Designing a minibinder for a GreA/GreB C-terminal domain

Arginines, acids and exposed backbone share this site with nonpolar patches of valine, proline and isoleucine. A binder has to cover the greasy parts while finding partners for any polar groups it displaces water from. The target was a GreA/GreB C-terminal domain-containing transcription elongation factor from the Parcubacteria group, and the binder was a helical protein of 92 residues.

Target: MNQTLAHNIQNNSIAIGDWAQVKMPDGSIREFTLASPQEINPSQGKISNESPIGKALWGHVAGDICQYRVGPNSRELLILQVKKA

Starting binder: SRKERIIEALREQLELVEKLAEAEERRDREGVENVRSEMLNKLEEAKKEVPSKHLNIVEDAIIAYDDIPFNLSEFIRKLIEKLLEEVKEEED

Predicted starting complex, target first:
């Protein structure tokens, strides 16, 4: 119960419609928006919460370090900023 | 030149896309994930030599698209072909 409440009051937790700026393992800055299925466009950064990076971002906040997995490999990203829809 | 290195990296990705397509046709999800991972590893190596927005775009497509099976290779192929045209038209 306390975990659910604390999670819900975190200012910048990423959900559908939210935008995130991240620092990739190579140091580059990328921007993603979690999108509904009709709006998914990976080349414009509009991604599914079921994709590797979308799963990693879901529910996290600015300042978090999280991991996305592709096949046997896991990679880190740092969430720099979140903008709620 | 930087241009030539970017083109070579994109063509390498196209070769891997064909392996991705073969895994998709077999409905081999582990195979799809392994090829996707190989594509990312090759992009990482290429970007150490030549950072490029074009290679970042391919990387983002690879990590941002669902593993829902039937058109990842088709999507990435079209994306890379478009990026190749853009790079070839740029000034050196």
């Amino acid at each position: 119960m306390n975990q659910t409440l604390a999670h819900n009051i975190q200012n910048n937790s990423i959900a559908i419609g939210d935008w995130a700026q991240v620092k990739m393992p190579d140091g580059s800055i990328r921007e993603f928006t979690l999108a509904s299925p009709q709006e998914i466009n990976p080349s414009q950064g509009k991604i599914s919460n079921e994709s590797p990076i979308g799963k990693a971002l879901w529910g996290h906040v600015a300042g978090d370090i999280c991991q996305y997995r592709v096949g046997p490999n896991s990679r880190e990203l740092l969430i720099l900023q979140v903008k709620k829809a | 030149s930087r241009k030539e290195r970017i083109i070579e990296a994109l063509r390498e990705q196209l070769e891997l896309v064909e392996k991705l397509a073969e895994a998709e046709e077999r409905r081999d999800r582990e195979g799809v994930e392994n090829v996707r991972s190989e594509m990312l590893n090759k992009l990482e190596e290429a970007k150490k030599e030549v950072p490029s927005k074009h290679l970042n775009i391919v990387e983002d497509a690879i990590i941002a698209y669902d593993d829902i099976p039937f058109n990842l290779s088709e999507f990435i192929r079209k994306l890379i072909e478009k990026l190749l045209e853009e790079v070839k038209e740029e000034e050196d």

All structures and outcomes here were computed, and none was measured.

At the start, the binder's second helix lay along the target's Val70 to Arg75 stretch. Its third helix ran from the target's Arg30 toward Ser51 and Ile53, while the following loop and fourth helix met the target's Pro42.

The first round tried S37F+D66S, predicted to fall far below the running best, then the starting design. The binder's Ser37 had hydrogen-bonded to the target's Asn73, and its Asp66 to the target's Ser48 and Ser51 backbone. Phenylalanine cannot make such a side-chain bond and serine has less reach than aspartate, but no reliable pose emerged to test either explanation.

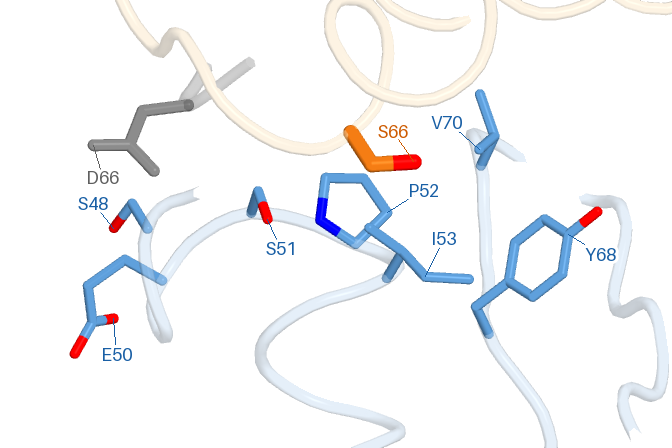
D66S laid onto the earlier pose near target Ser48, Glu50 and Ser51, with the old side chain gray, the new one orange and target residues blue. These views use one predicted model apiece and draw its polar contacts as dashes; a bond that most other predictions lack is treated as absent in the text.

The K47R+D60N variant was expected to bind less tightly than the running best, and its placement was uncertain. The binder's Lys47 had paired with the target's Asp26, close to Arg30, and its Asp60 had paired with that arginine. Neutral asparagine would give up the latter salt bridge.

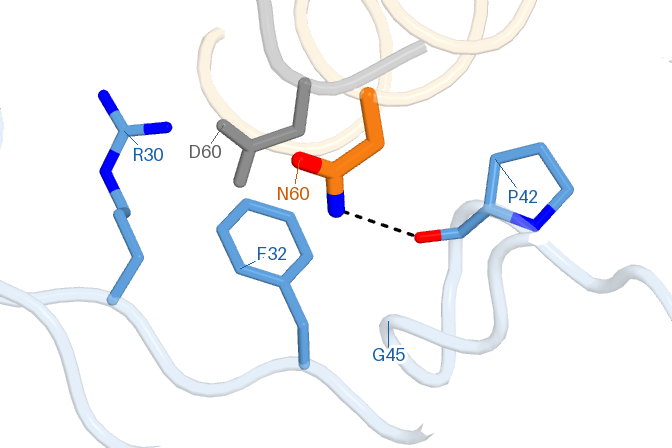
D60N with target Arg30 and Phe32.

With K47R+N56D, the modelled interaction lost strength against the running best. Aspartate might have suited the target's Arg30, which the binder's Asn56 had hydrogen-bonded to, but no dependable pose was found. K47R was common to both setbacks, perhaps because its broader positive group sits poorly beside Arg30, though it was never tried alone.

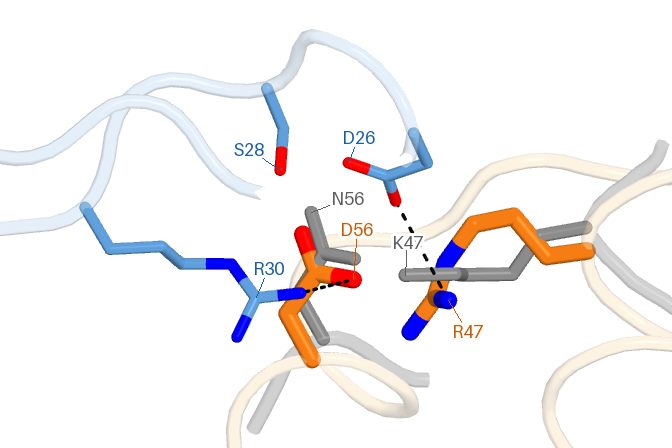
K47R+N56D with target Asp26, Ser28 and Arg30.

R36V+E59R was predicted to bind less strongly than the running best. The binder's Arg36 had rested on the target's Val70, and its Glu59 had formed a salt bridge with the target's Arg30, near Asp26. Reversing that charge could repel Arg30, and valine might fall short of Val70, but the pose was too uncertain to say.

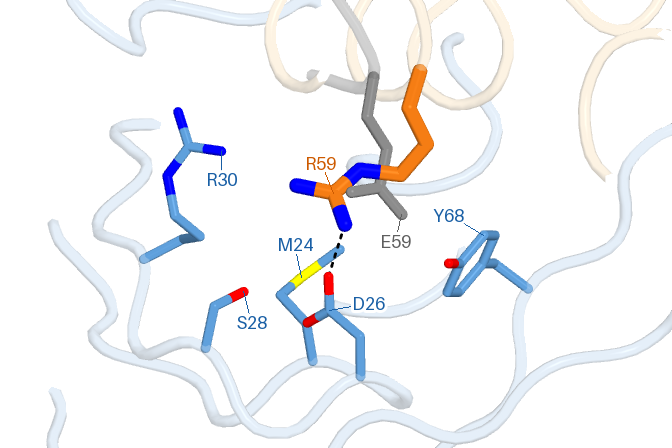
E59R with target Asp26, Arg30 and Tyr68.

L40F+Y65F roughly matched the running best in the prediction. In the binder's second helix, Phe40 kept leucine's contacts with the target's Val70 and Arg75 and added Asn73. In the loop, Phe65 stayed on the target's Pro42 and reached its Ile40. The binder's Glu44 lost its salt bridge to Arg75, however, so gains and losses may have cancelled. Neither replacement was kept.

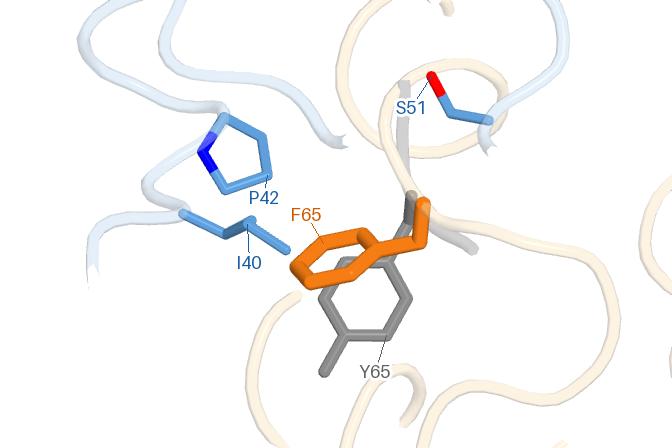
Y65F with target Ile40, Pro42 and Ser51.

E33K+L40I was expected to bind less tightly than the running best, with no trustworthy pose. The binder's Glu33 had hydrogen-bonded to the backbone of the target's Gly71, and lysine cannot accept a bond as a carboxylate does. Isoleucine branches closer to the backbone than leucine and may have fitted the target's Val70 and Arg75 less well.

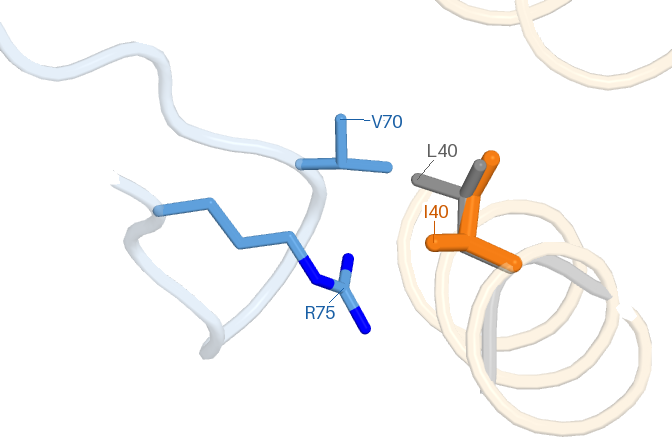
L40I laid onto the earlier pose beside target Val70 and Arg75.

With E33D+E86K, the computed interaction gained strength over the running best, and both replacements were carried forward. The contacts did not explain why. The binder's shorter Asp33 only grazed the target's Gly71, losing glutamate's hydrogen bond, and position 86 in the fourth helix had no lasting target contact before or after.

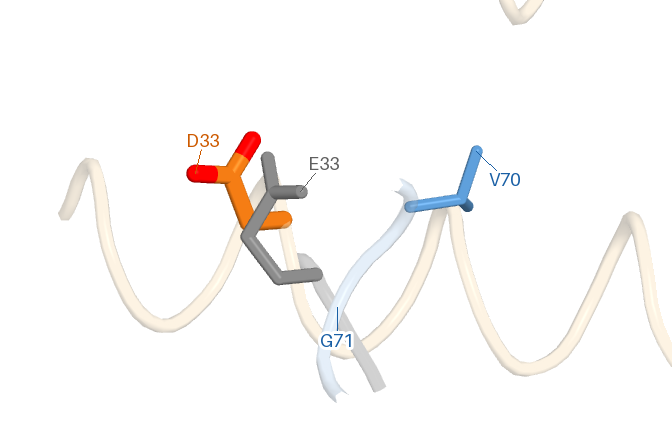
E33D with target Val70 and Gly71.

S37N+A64G was predicted to bind far more strongly than the running best and took its place. In the previous model, the binder's Ser37 had simply leaned on the target's Pro72. Asn37 lay against Val70, Pro72 and Asn73 and hydrogen-bonded to Asn73 and Arg75, as suits an amide that both donates and accepts. The binder's Asp33 now bonded to the Gly71 backbone too.

In the third helix, Ala64 had touched the target's Ile47 and made a backbone hydrogen bond to Ser51. Gly64 instead bonded backbone to backbone with the target's Ser48, perhaps eased by losing the methyl group. Either replacement, or both, could account for the gain.

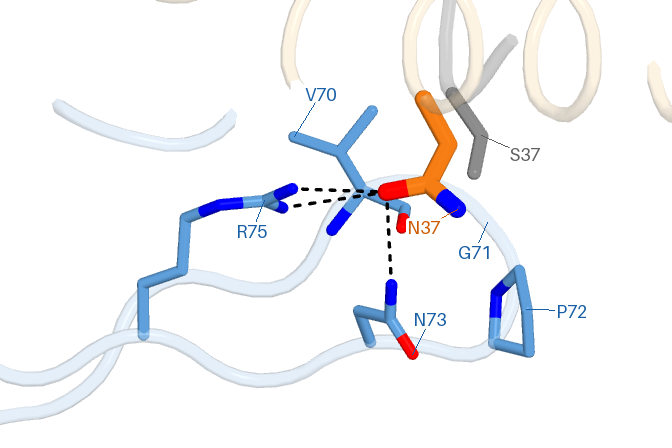
S37N with target Val70, Pro72, Asn73 and Arg75.

E59M+D66L came out far below the running best in the prediction. The binder's Met59 gave up the salt bridge to the target's Arg30 and found no stable substitute. Its Leu66 traded a hydrogen bond with the target's Ser48 for contact with the target's Pro37 and Glu50, plausibly a poor exchange on a largely polar loop.

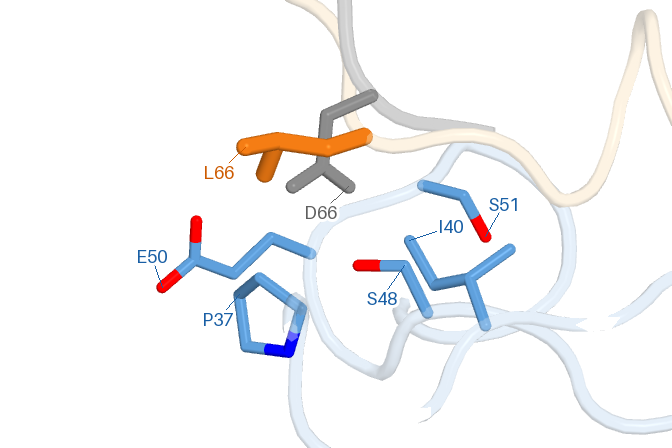
D66L with target Pro37, Ser48 and Glu50.

N37G+D66L was expected to bind far less tightly than the running best. With no side chain, the binder's Gly37 lost the hydrogen bonds to the target's Asn73 and Arg75. Leu66 again abandoned Ser48, settling against the target's Pro37 and Ile40, and the binder's Tyr65 left Pro42. Both replacements removed polar bonds, so either could have been costly.

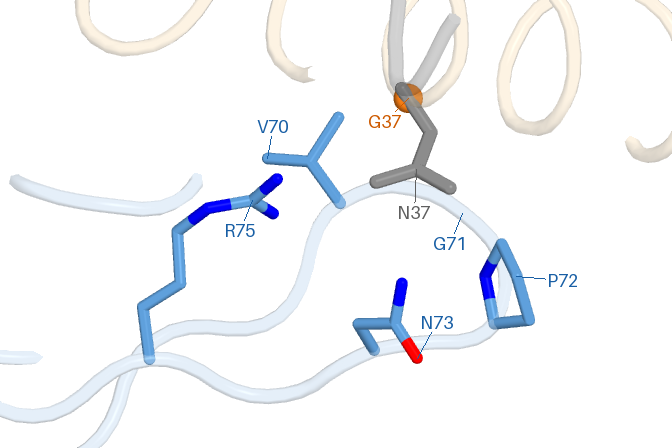
N37G with target Val70, Asn73 and Arg75.

With E59Y+F75V, the modelled interaction kept about the strength of the running best, which stayed in place. The binder's Tyr59 lost the Arg30 salt bridge but lay against the target's Met24 and Tyr68, hydrogen-bonding to the latter. Its smaller Val75 no longer reached the target's Pro42. Tyrosine's new contacts, which methionine had not made, may have offset the losses.

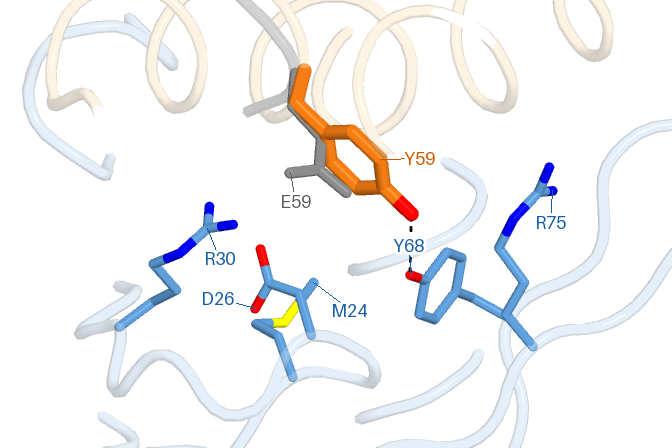
E59Y with target Met24, Arg30 and Tyr68.

D33E+L79F was predicted to bind less strongly than the running best. The binder's Glu33 kept the bond to the target's Gly71 backbone but lost aspartate's close fit against Val70 and Gly71. In the fourth helix, Phe79 touched the target's Ser43 as leucine had, while the binder's Phe75 lost Pro42. The result agreed with an advantage for the shorter acid, without isolating it.

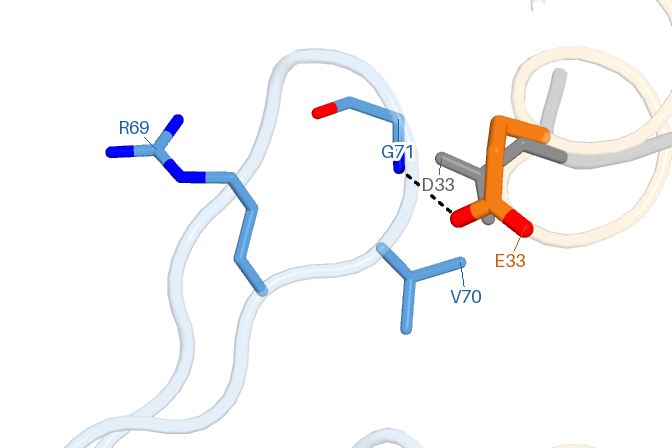
D33E with target Val70 and Gly71.

D33I+N37T underperformed the running best in the prediction. The binder's Ile33 and Thr37 only brushed the target's turn around Gly71, and the hydrogen bonds from both positions disappeared. Isoleucine has no polar group to offer, and threonine was probably too short to stand in for asparagine.

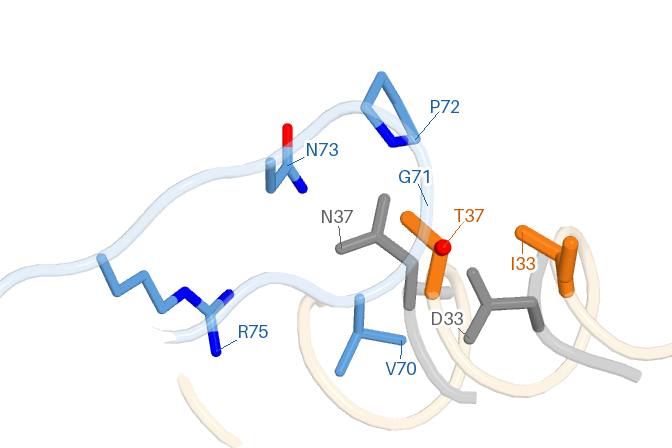
D33I+N37T with target Gly71, Asn73 and Arg75.

E44D+K47Y was expected to bind far less tightly than the running best. The binder's Asp44 preserved the salt bridge to the target's Arg75, whereas Tyr47 lost the one to Asp26 and made no consistent contact. That makes the missing lysine the likelier cause, although the binder's Asp33 also lost its bond to Gly71.

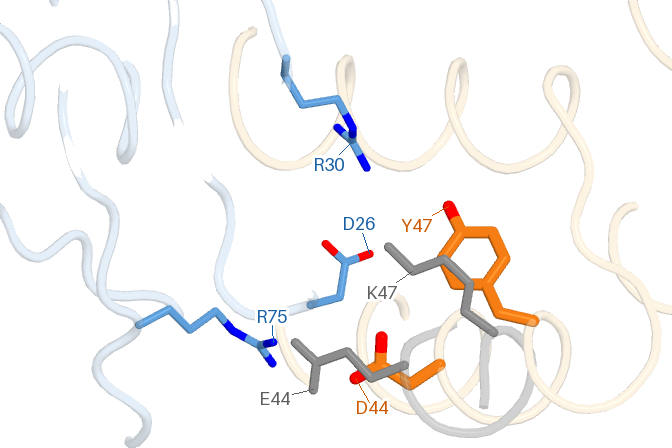
E44D+K47Y with target Asp26, Arg30 and Arg75.

With L40W+A61E, the computed interaction lost a great deal of strength against the running best, and no convincing pose remained. Tryptophan may have been too bulky where the binder's Leu40 met the target's Val70 and Arg75, even though phenylalanine had fitted. Glutamate also put a charge where the binder's Ala61 had skimmed the target's nonpolar Pro42.

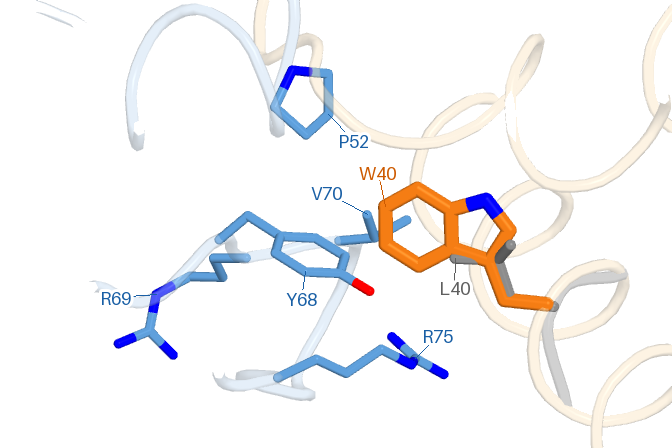
L40W laid onto the earlier pose near target Tyr68, Val70 and Arg75.

N37Q+L40E was predicted to bind far less strongly than the running best. The binder's longer Gln37 kept the hydrogen bond to the target's Asn73 but lost the one to Arg75. Its Glu40 formed a salt bridge with Arg75 but left Val70, and Asp33 lost its bond to Gly71. The new charge pair apparently could not repay these losses.

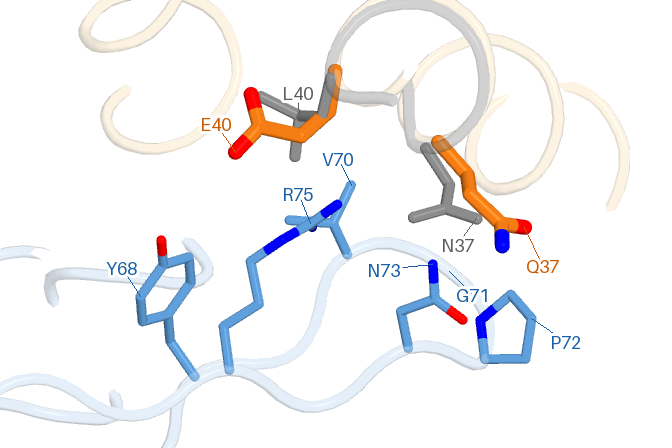
N37Q+L40E with target Val70, Asn73 and Arg75.

G64E+D66R fell far short of the running best in the prediction and could not be placed reliably. The binder's Gly64 and Asp66 had both hydrogen-bonded to the target's Ser48. Glutamate may have crowded that close backbone approach, while arginine replaced a compact acceptor with a long, positive donor.

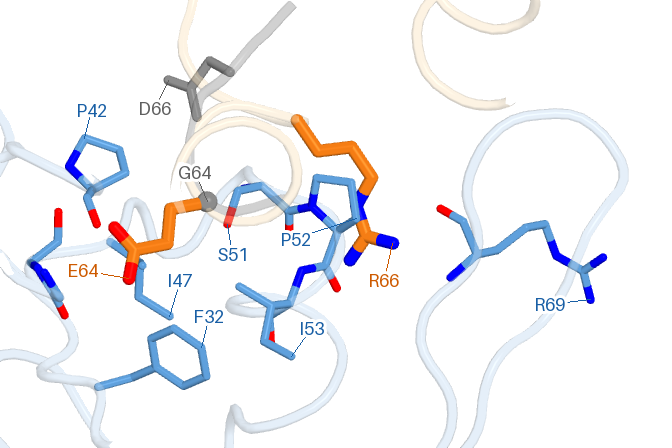
G64E+D66R laid onto the earlier pose near target Ile47, Ser51 and Pro52.

The best design overall carried E33D+S37N+A64G+E86K. It was predicted to bind far better than the start, with a confidently modelled interface.

Final binder: SRKERIIEALREQLELVEKLAEAEERRDREGVDNVRNEMLNKLEEAKKEVPSKHLNIVEDAIIGYDDIPFNLSEFIRKLIEKLLEKVKEEED

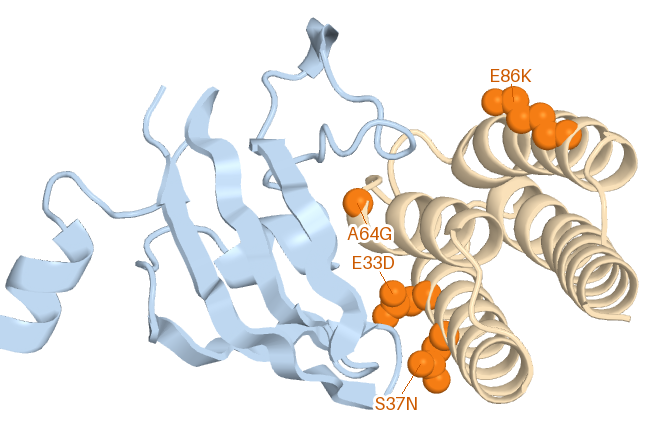
The final complex, with the target pale blue, the binder pale orange and side chains that differ from the start as orange spheres.

Because replacements came in pairs, preferences at single positions remain inferences. Along the target's Val70 to Arg75 stretch, the predictions favor compact polar groups around a nonpolar contact: binder Asp33 for the Gly71 backbone, Asn37 for Asn73 and Arg75, leucine or possibly phenylalanine at 40, and an acid at 44. Around the target's Asp26 and Arg30, they favor binder Lys47, Asn56 and Asp60, with glutamate or perhaps tyrosine at 59. At the target's Ser48, they favor binder Gly64 and Asp66. Binder Ile63 supplies nonpolar contact with the target's Ile53 and Tyr68, and an aromatic ring at 65 covers its Pro42.

The predictions argue against changing the size of binder Asn37, placing a charge or tryptophan at 40, replacing Lys47, crowding position 64 or removing the acid at 66. Added bulk or charge generally did not pay when a well-placed hydrogen bond or salt bridge was lost with it.